# An antibody Fv against the cyclin-dependent kinases regulatory subunit

The binder covers a β-sheet face of the eukaryotic cyclin-dependent kinases regulatory subunit, along with the loops around it. Aromatic and aliphatic side chains line the sheet, acidic loops flank it, and a short helix offers a lysine at one edge.

Target sequence: MSHKQIYYSDKYDDKEFEYRHVMLPKDIAKLVPKTHLMSESEWRNLGVQQSQGWVHYMIHEPEPHILLFRRPLPKKPKK

Starting Fv: VH: EVQLLESGGGLVQPGGSLRLSCAASGFSFDLYAMSWVRQAPGKGLEWVSAISGSDGKTYYADSVKGRFTISRDNSKNTLYLQMNSLRAEDTAVYYCAKLGLEDYYWGQGTLVTVSS VL: DIQMTQSPSSLSASVGDRVTITCRASQSIILFLNWYQQKPGKAPKLLIYAASRLQSGVPSRFSGSGSGTDFTLTISSLQPEDFATYYCQQNYISYPLTFGQGTKVEIK

Backbone model:
């Protein structure tokens, strides 16, 4: 039931990166570090489930329980 | 459904005080930052103050620092703005707002008029 | 503090016109820019978040573009209900949140 309360935004992009944000429910939000960006193992331990390559790249100071992720845009199938 | 309802606006003389309230419902109030945003008659939107949900940290626009105090009572789902030493330029509609990344909600506003 | 500068301050347009409003941030805000519509006596209504993401229930004639410091709101075919004031607003990193000064769209 707690995994159904983790919200995964749709992806959005600029020319270099795709982005998403993940909103944590209240009980999990208390566990978010306030002082450093999380490693992949850290945010997976909070219950975030997403494919490889996502980097927690910035703390959104007004609402730090909203995790900001980015990764390089997927490569096109061929040149 | 998210609802934000402001109250406490009115007419006050320069140097006076007012306390605004905002009753919130429809979300986990204690998790989210809350803001006051004001709009003087015929003018644009001005962010006034915010209070975080996680640690209760407070933030103020330079124009109101030292005169206004934001607070919240999470047990009552209520946001407050204590306004002291009011000036004519504080005349505005004051909005209670939840301003996140995707979830943006505004109250209908409460009018504060500061005049002699 | 991050200043947001809108252009123009006002414009006159006819129903059916394509309208473009620009917003410039004093420093990069990546994609953390919102567009609001406000009608007299009403609270602002969110149209666009994250520079280009259309809010649920907002007509598809509204679109946003840009990243970094330069952003654009476009109304592809102006409708009678679109005569309003429009604001950009940044929500980058920390406070203060700042708004552009507004663009009033009036009937020609």
């Amino acid at each position: 039931m707690s995994h159904k309360q983790i919200y995964y935004s749709d992806k959005y992009d600029d020319k270099e990166f795709e982005y998403r944000h993940v909103m944590l429910p209240k009980d999990i939000a208390k566990l978010v570090p306030k002082t450093h960006l999380m490693s992949e193992s850290e945010w997976r331990n909070l219950g975030v489930q997403q494919s490889q390559g996502w980097v927690h790249y910035m703390i959104h100071e007004p609402e730090p329980h909203i995790l900001l992720f980015r990764r390089p845009l997927p490569k096109k199938p061929k040149k | 459904e998210v609802q934000l309802l402001e109250s406490g606006g009115g007419l006050v003389q320069p140097g006076g005080s007012l306390r605004l309230s905002c009753a919130a419902s429809g979300f986990s109030f204690d998790l989210y930052a809350m803001s006051w945003v004001r709009q003087a008659p015929g003018k644009g939107l001005e962010w006034v103050s915010a209070i975080s949900g996680s640690d209760g940290k407070t933030y103020y626009a330079d124009s109101v620092k030292g005169r206004f105090t934001i607070s919240r009572d999470n047990s009552k789902n209520t946001l407050y703005l204590q306004m002291n030493s009011l000036r004519a330029e504080d005349t505005a509609v004051y909005y209670c707002a939840k301003l996140g990344l995707e979830d943006y909600y505004w109250g209908q506003g409460t009018l504060v008029t500061v005049s002699s | 503090d991050i200043q947001m500068t809108q252009s123009p301050s006002s414009l006159s347009a006819s129903v059916g016109d394509r309208v473009t409003i620009t917003c410039r941030a004093s420093q990069s805000i990546i994609l953390f820019l919102n567009w609001y519509q406000q009608k007299p006596g009403k609270a602002p209504k969110l149209l666009i978040y994250a520079a280009s993401r259309l809010q649920s229930g907002v007509p598809s004639r509204f679109s946003g573009s840009g990243s970094g410091t330069d952003f654009t709101l476009t109304i592809s075919s102006l409708q009678p209900e679109d005569f309003a004031t429009y604001y950009c607003q940044q929500n980058y990193i920390s406070y203060p949140l700042t708004f552009g000064q507004g663009t009033k769209v009036e009937i020609k």

All structures here are computed, and every outcome reflects a prediction about the interface rather than a measured affinity. Each candidate is made from the best design so far, called the template, and compared with it. Binder residues are marked heavy or light, and unmarked residues belong to the target. Numbering runs sequentially along each chain, without an antibody scheme.

## The aromatic edge and the helix

Light L31→P changes a CDR-L1 leucine that lies against Y12 and Y19. Predicted affinity stands about level with that of the template, which is kept. Proline holds Y12 but not Y19. Light F32 loses M58 and light I93 loses its backbone bond to E61, while heavy K57 gains a salt bridge to E61 that may compensate.

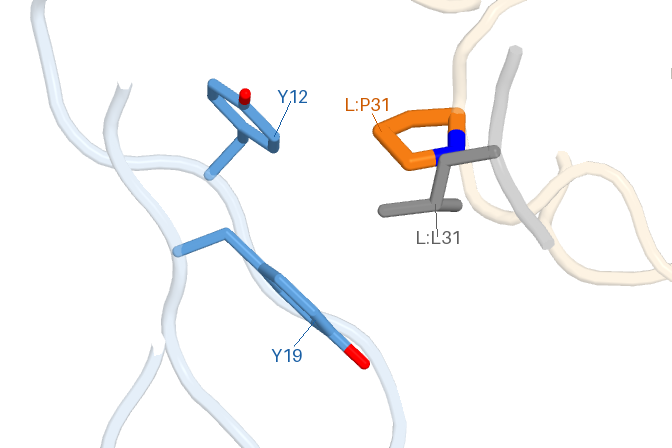
Light L31→P beside Y12 and Y19, with the old side chain gray, the new one orange and target residues blue. In every panel, a dashed line is a polar contact in that particular model; the text counts only contacts that most of the models share.

Let's talk about heavy D30→Y, heavy A33→I and light S94→E. The original residues respectively form a salt bridge with K26, touch P62 and hydrogen-bond to E61. The combination hurts predicted binding. No reliable pose emerges, but removing an acid beside a lysine and adding one beside a glutamate are both plausible costs.

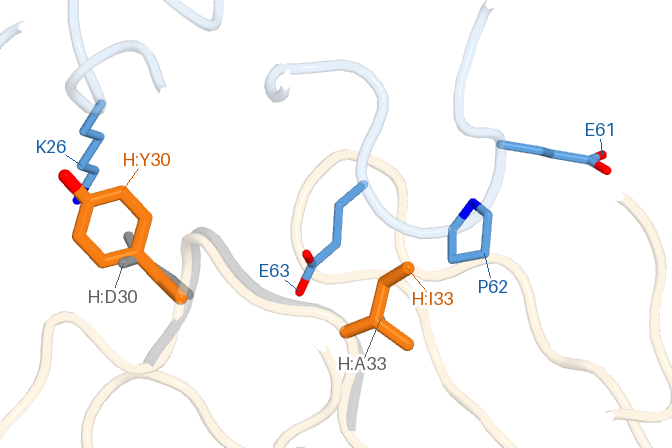
Heavy A33→I and heavy D30→Y, laid onto the template's pose near K26, E61, P62 and E63.

## CDR-L3 and the loop at M58

Light Y92→F, light I93→Y and light S94→L alter a stretch of CDR-L3. The first two positions rest on M58, and the latter two hydrogen-bond to E61, light I93 through its backbone. Modelled affinity turns out lower. The pose is uncertain, though the bulkier residues may crowd the loop, and leucine cannot supply serine's hydrogen bond.

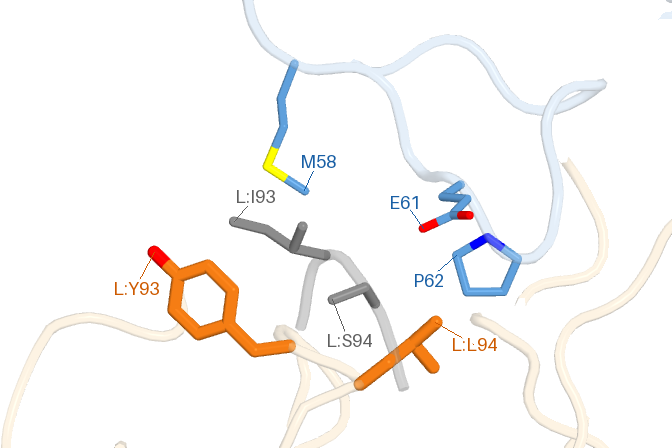
Light I93→Y and light S94→L with M58, E61 and P62.

Light I93→L alone reshapes the residue that touches M58 and bonds to the E61 backbone. The computed verdict is beneficial, and this candidate becomes the template. Leucine keeps M58 but gives up the backbone bond. Heavy Y32 now hydrogen-bonds to H65, and heavy S52 and heavy G53 engage P62, while heavy L101 and light Y92 lose some packing. Moving the side-chain branch may let the whole Fv settle differently.

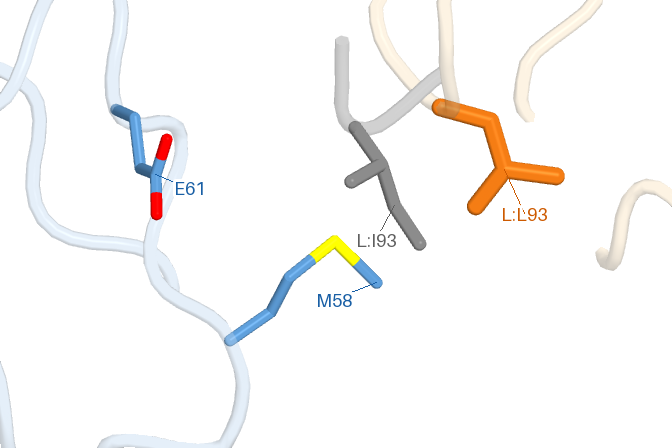
Light I93→L with M58 and E61.

Heavy G53→R replaces a glycine bonded to the P62 backbone, and light L93→G removes the leucine on M58. Predicted affinity stands below the template's. Light G93 bonds to the E61 backbone, but the arginine loses the P62 bond and only grazes A29, P64 and H65. CDR-H2 may fit less closely with a large residue here, although the two effects are not separated.

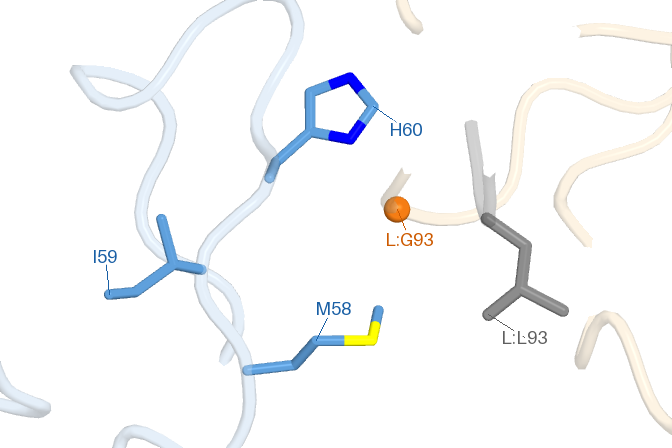
Light L93→G with M58, I59 and H60.

## The sheet and the loop at P62

Consider heavy S54→E with heavy E102→D. The serine touches P64, while the glutamate hydrogen-bonds to Y7 and H21 and lies against M23. The pair hurts predicted binding severely, leaving no dependable pose. Aspartate may be too short to reach the sheet, or the new glutamate may be repelled by the acidic loop.

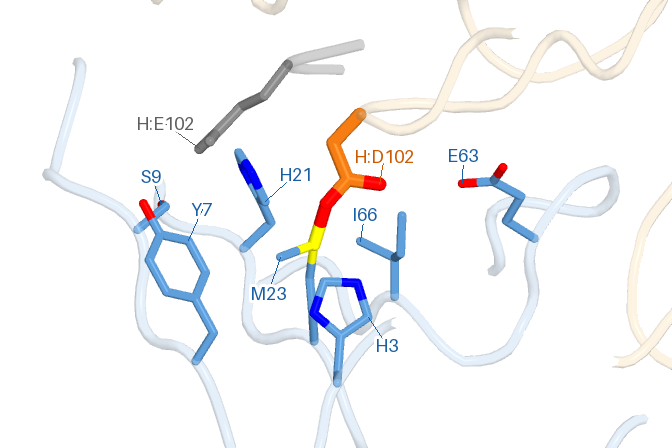
Heavy E102→D with Y7, H21, M23 and neighbouring target residues.

Heavy S52→G removes a side chain resting on P62, and heavy G100→L adds one where glycine hardly reaches E63. Computed affinity turns out essentially unchanged, so the template stays. The leucine meets H60, P62 and E63, but heavy G52 keeps little contact with P62 and heavy Y32 loses its H65 bond. Gains and losses may cancel.

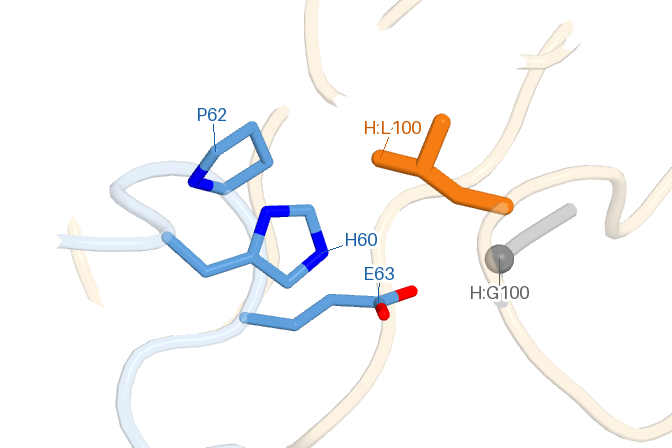
Heavy G100→L with H60, P62 and E63.

Heavy Y59→K, heavy L101→M and light L31→I change residues that respectively skim E61, contact H21, and lie on Y12 and Y19. The predicted verdict is detrimental. Lysine forms a salt bridge with E61, and methionine extends to H60, I66 and L68. However, isoleucine loses Y19, and heavy S52 and heavy G53 let go of P62, which may outweigh those additions.

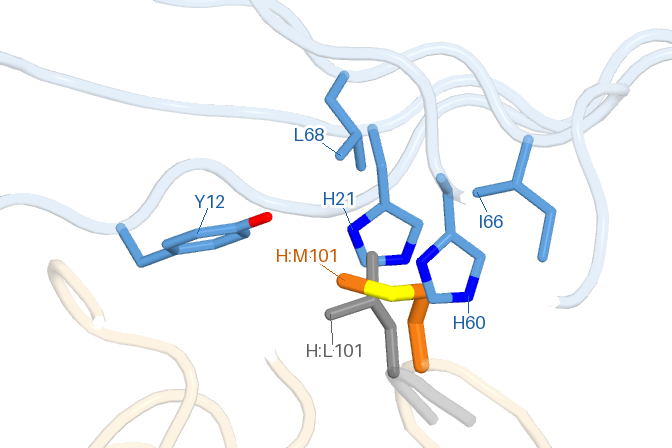
Heavy L101→M with Y12, H21, H60, I66 and L68.

Heavy S54→G removes the serine on P64, while light Y92→R replaces a tyrosine that now has no consistent partner. Predicted affinity stands above the template's, and both mutations are carried forward. Neither new residue holds a stable contact, and heavy E102 loses its hydrogen bond to H21, so the contacts do not explain the gain.

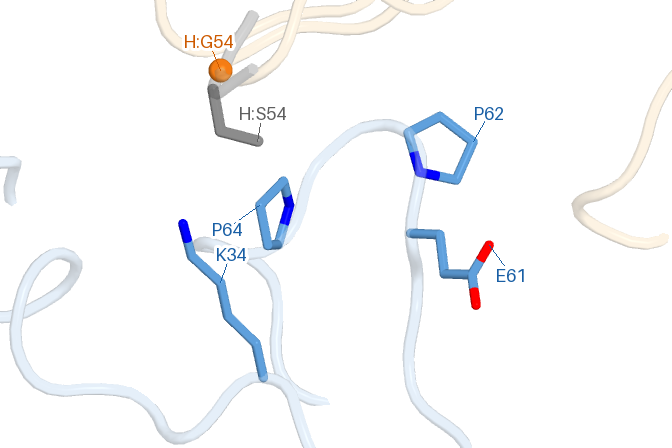
Heavy S54→G with K34, E61, P62 and P64.

## CDR-H1 and CDR-L3

Let's talk about heavy L31→Y, light N91→L and light L93→G. Heavy L31 touches K26 and H65, light N91 has no regular partner, and light L93 now lies against M58, H60 and L68. The combination helps predicted binding and becomes the template.

The tyrosine settles among H3, M23, L24, H65 and I66, adding a hydrogen bond to the L24 backbone and keeping this position's backbone bond to H65. Light L91 meets P62, and light G93 bonds to the E61 backbone. A ring with a polar tip seems well suited to that partly hydrophobic patch, though this candidate alone cannot apportion the credit.

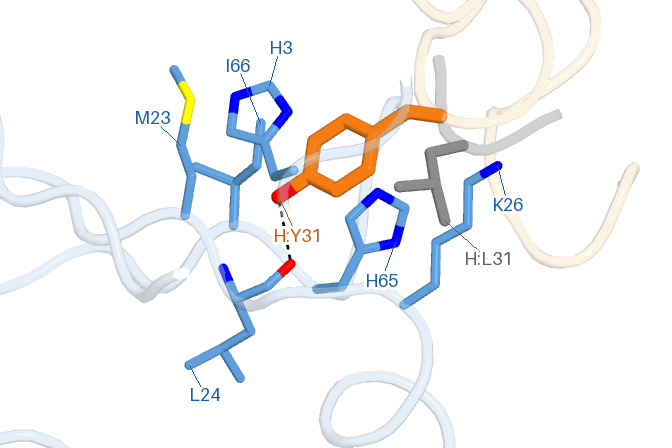
Heavy L31→Y with H3, M23, L24, K26, H65 and I66.

## The light chain at M58 and D10

Light F32→L replaces the ring on M58, and light R53→K replaces the arginine paired with D10. Modelled affinity turns out far lower. Leucine only brushes Y12, Y57, M58 and L68, while lysine touches D10 and Y12 without a salt bridge. Heavy Y31 also loses I66 and its backbone bond to H65, suggesting a disturbance across the interface.

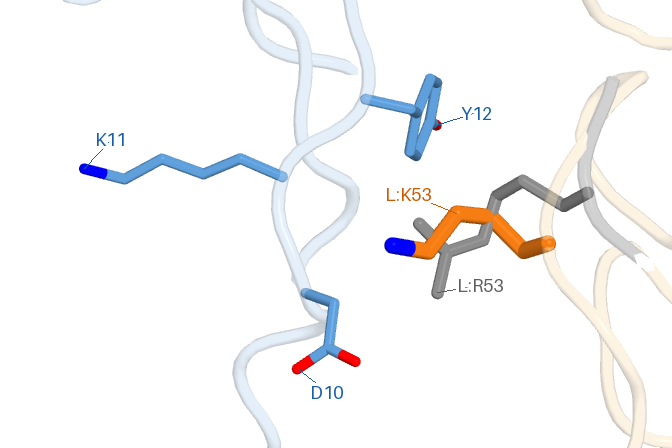
Light R53→K in the double mutant, with D10, K11 and Y12.

Light R53→K alone changes just the partner of D10. The computed verdict is inconsequential, and the template keeps arginine. Lysine rests on Y12 and forms no salt bridge. That bridge therefore seems to contribute little, perhaps because water competes for it, which points to light F32→L as the cause of the preceding loss.

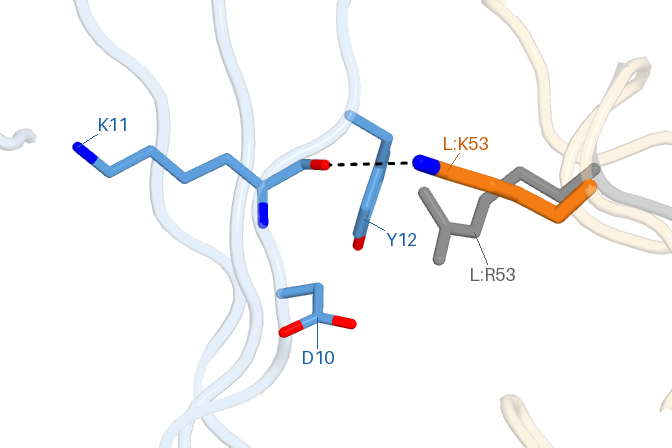
Light R53→K alone, with D10, K11 and Y12.

## CDR-H1, the helix and the target's N-terminus

Heavy Y31→I replaces the tyrosine lodged among H3, M23, L24, H65 and I66. Predicted affinity stands far below the template's. Isoleucine reaches only K26 and H65, much as the original leucine did. This single mutation shows how much the template depends on the tyrosine, probably for both the reach of its ring and its hydroxyl.

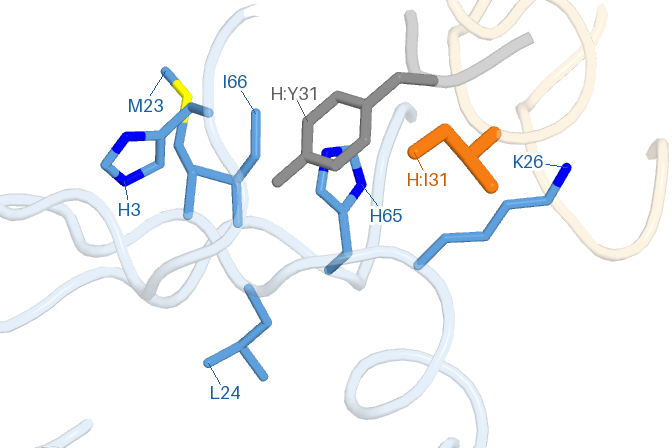
Heavy Y31→I with H3, M23, L24, K26, H65 and I66.

Consider heavy D30→E, heavy L101→V and light Y95→F. The aspartate pairs with K26, the leucine covers H21 and H60, and the tyrosine sits on P62 with a backbone bond to E61. Together the mutations hurt predicted binding. Valine adds I66 and phenylalanine keeps P62, but the K26 salt bridge and the E61 bond disappear. Even conservative changes may upset the geometry of polar contacts.

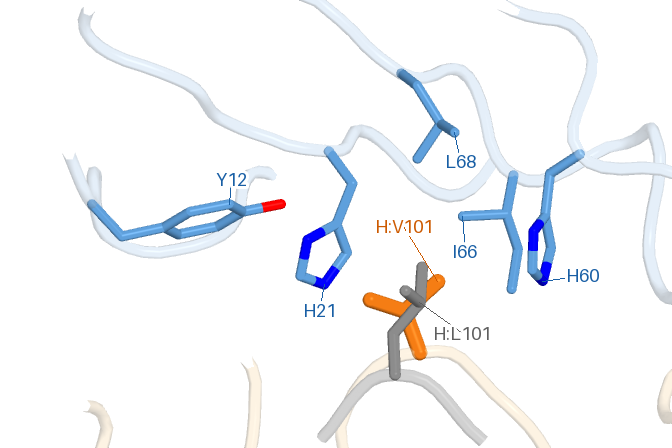
Heavy L101→V with Y12, H21, H60, I66 and L68.

Heavy Y31→N, heavy Y32→P and heavy G53→N replace the tyrosine reaching L24, its neighbour on H3, and the glycine bonded to P62. Computed affinity turns out far lower. Heavy N53 preserves the backbone bond and touches E63, but neither new CDR-H1 residue stays in contact with the target. Losing the two rings is the likeliest cause, and proline may also distort the loop.

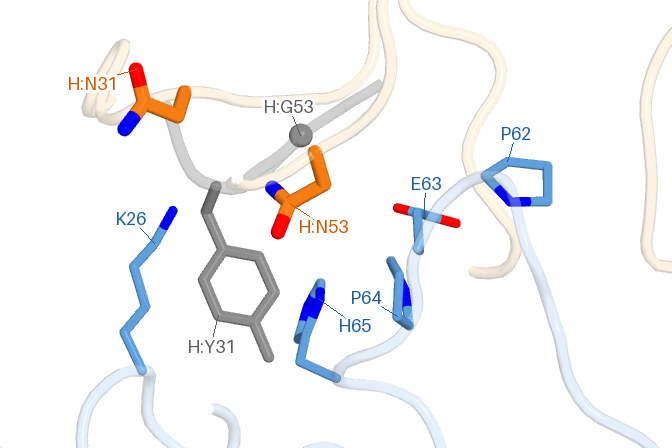
Heavy Y31→N and heavy G53→N near K26 and P62 through H65, with the template laid onto the new pose.

Heavy S28→Q and heavy Y32→Q both face the target's N-terminus, where the serine hydrogen-bonds to the backbone of M1 and S2 and the tyrosine lies against H3 and bonds to it. The predicted verdict is strongly detrimental. Neither glutamine maintains these contacts, and heavy Y31 loses I66 and its H65 bond. The original pair may help seat that tyrosine as well as hold the terminus.

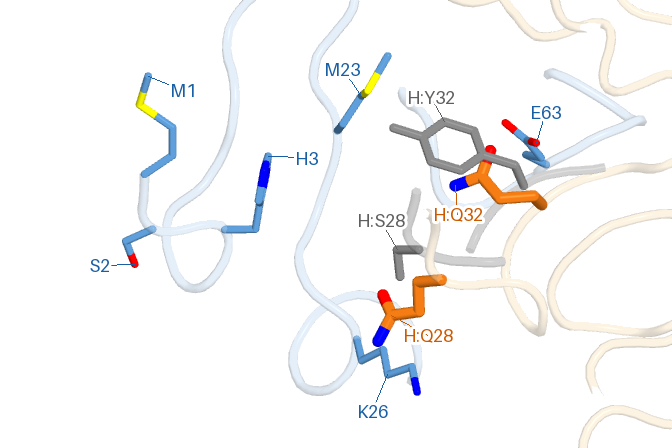
Heavy S28→Q and heavy Y32→Q with M1, S2, H3, M23, K26 and E63.

## The patch around M58

Light F32→L and light R92→Y change two residues that both touch M58 in this template. Predicted affinity stands far below the template's. Tyrosine maintains its position's contact with M58, but leucine merely skims Y12, M58 and L68. The missing phenylalanine is again the likely cause.

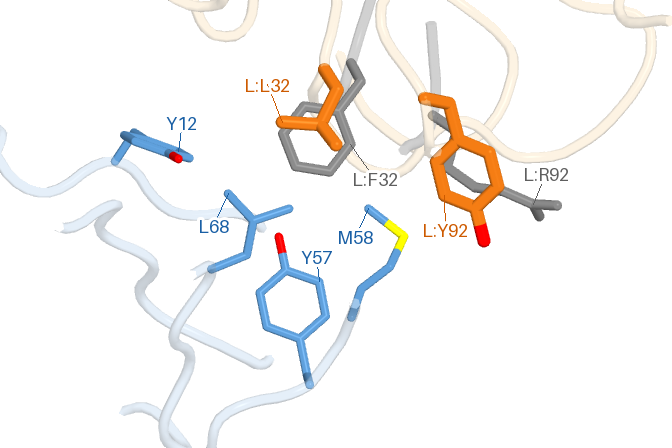
Light F32→L and light R92→Y with Y12, Y57, M58 and L68.

Let's talk about light F32→L by itself, which takes the ring off M58. It greatly hurts predicted binding, enough to account for both double mutants that contain it. Leucine makes only glancing contact, heavy Y31 again loses I66 and its H65 bond, and heavy A33 loses a backbone bond to E63. The broad, flat ring probably helps hold both chains in position.

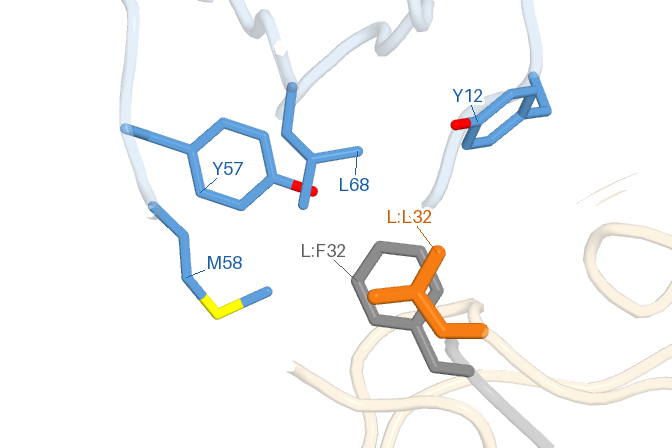
Light F32→L alone, with Y12, Y57, M58 and L68.

## The whole interface

The best design is the template that introduces heavy Y31, and it is predicted to bind far better than the starting Fv, with a confidently modelled interface. It carries heavy L31→Y, heavy S54→G, light N91→L, light Y92→R and light I93→G, the last by way of leucine.

Best design: VH: EVQLLESGGGLVQPGGSLRLSCAASGFSFDYYAMSWVRQAPGKGLEWVSAISGGDGKTYYADSVKGRFTISRDNSKNTLYLQMNSLRAEDTAVYYCAKLGLEDYYWGQGTLVTVSS VL: DIQMTQSPSSLSASVGDRVTITCRASQSIILFLNWYQQKPGKAPKLLIYAASRLQSGVPSRFSGSGSGTDFTLTISSLQPEDFATYYCQQLRGSYPLTFGQGTKVEIK

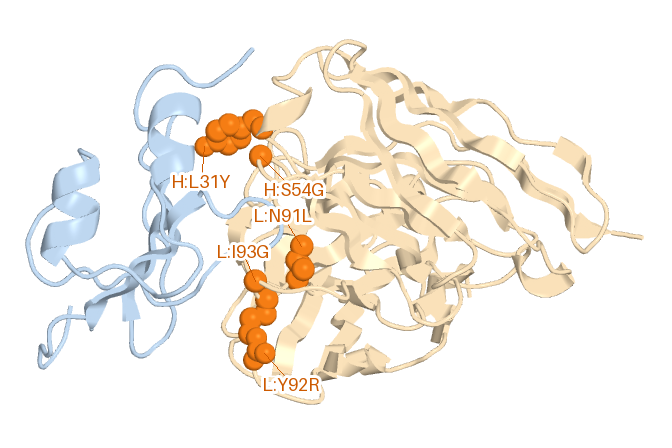
The final complex, with the target pale blue, the binder pale orange and side chains that differ from the start as orange spheres.

The predictions most clearly favor an aromatic anchor on each chain: tyrosine at heavy 31, reaching M23, I66 and the L24 backbone, and phenylalanine at light 32, against M58. Swapping either for the aliphatic residue tried there carries a large predicted cost.

Evidence from combined mutations is less direct, but it favors keeping heavy S28 and heavy Y32 at the target's N-terminus, an aspartate at heavy 30 for K26, and a glutamate at heavy 102 for Y7 and H21. Around E61 and P62, the favored design uses backbone hydrogen bonds from heavy G53, light G93 and light Y95, with hydrophobic packing from light L91. Light 31 tolerates proline and light 53 tolerates lysine.

The predictions argue against shrinking the anchors, changing the length of those acids, or loading light 93 and 94 together with bulkier side chains. They also give little reason to add a salt bridge or extra packing at the expense of the fit around P62.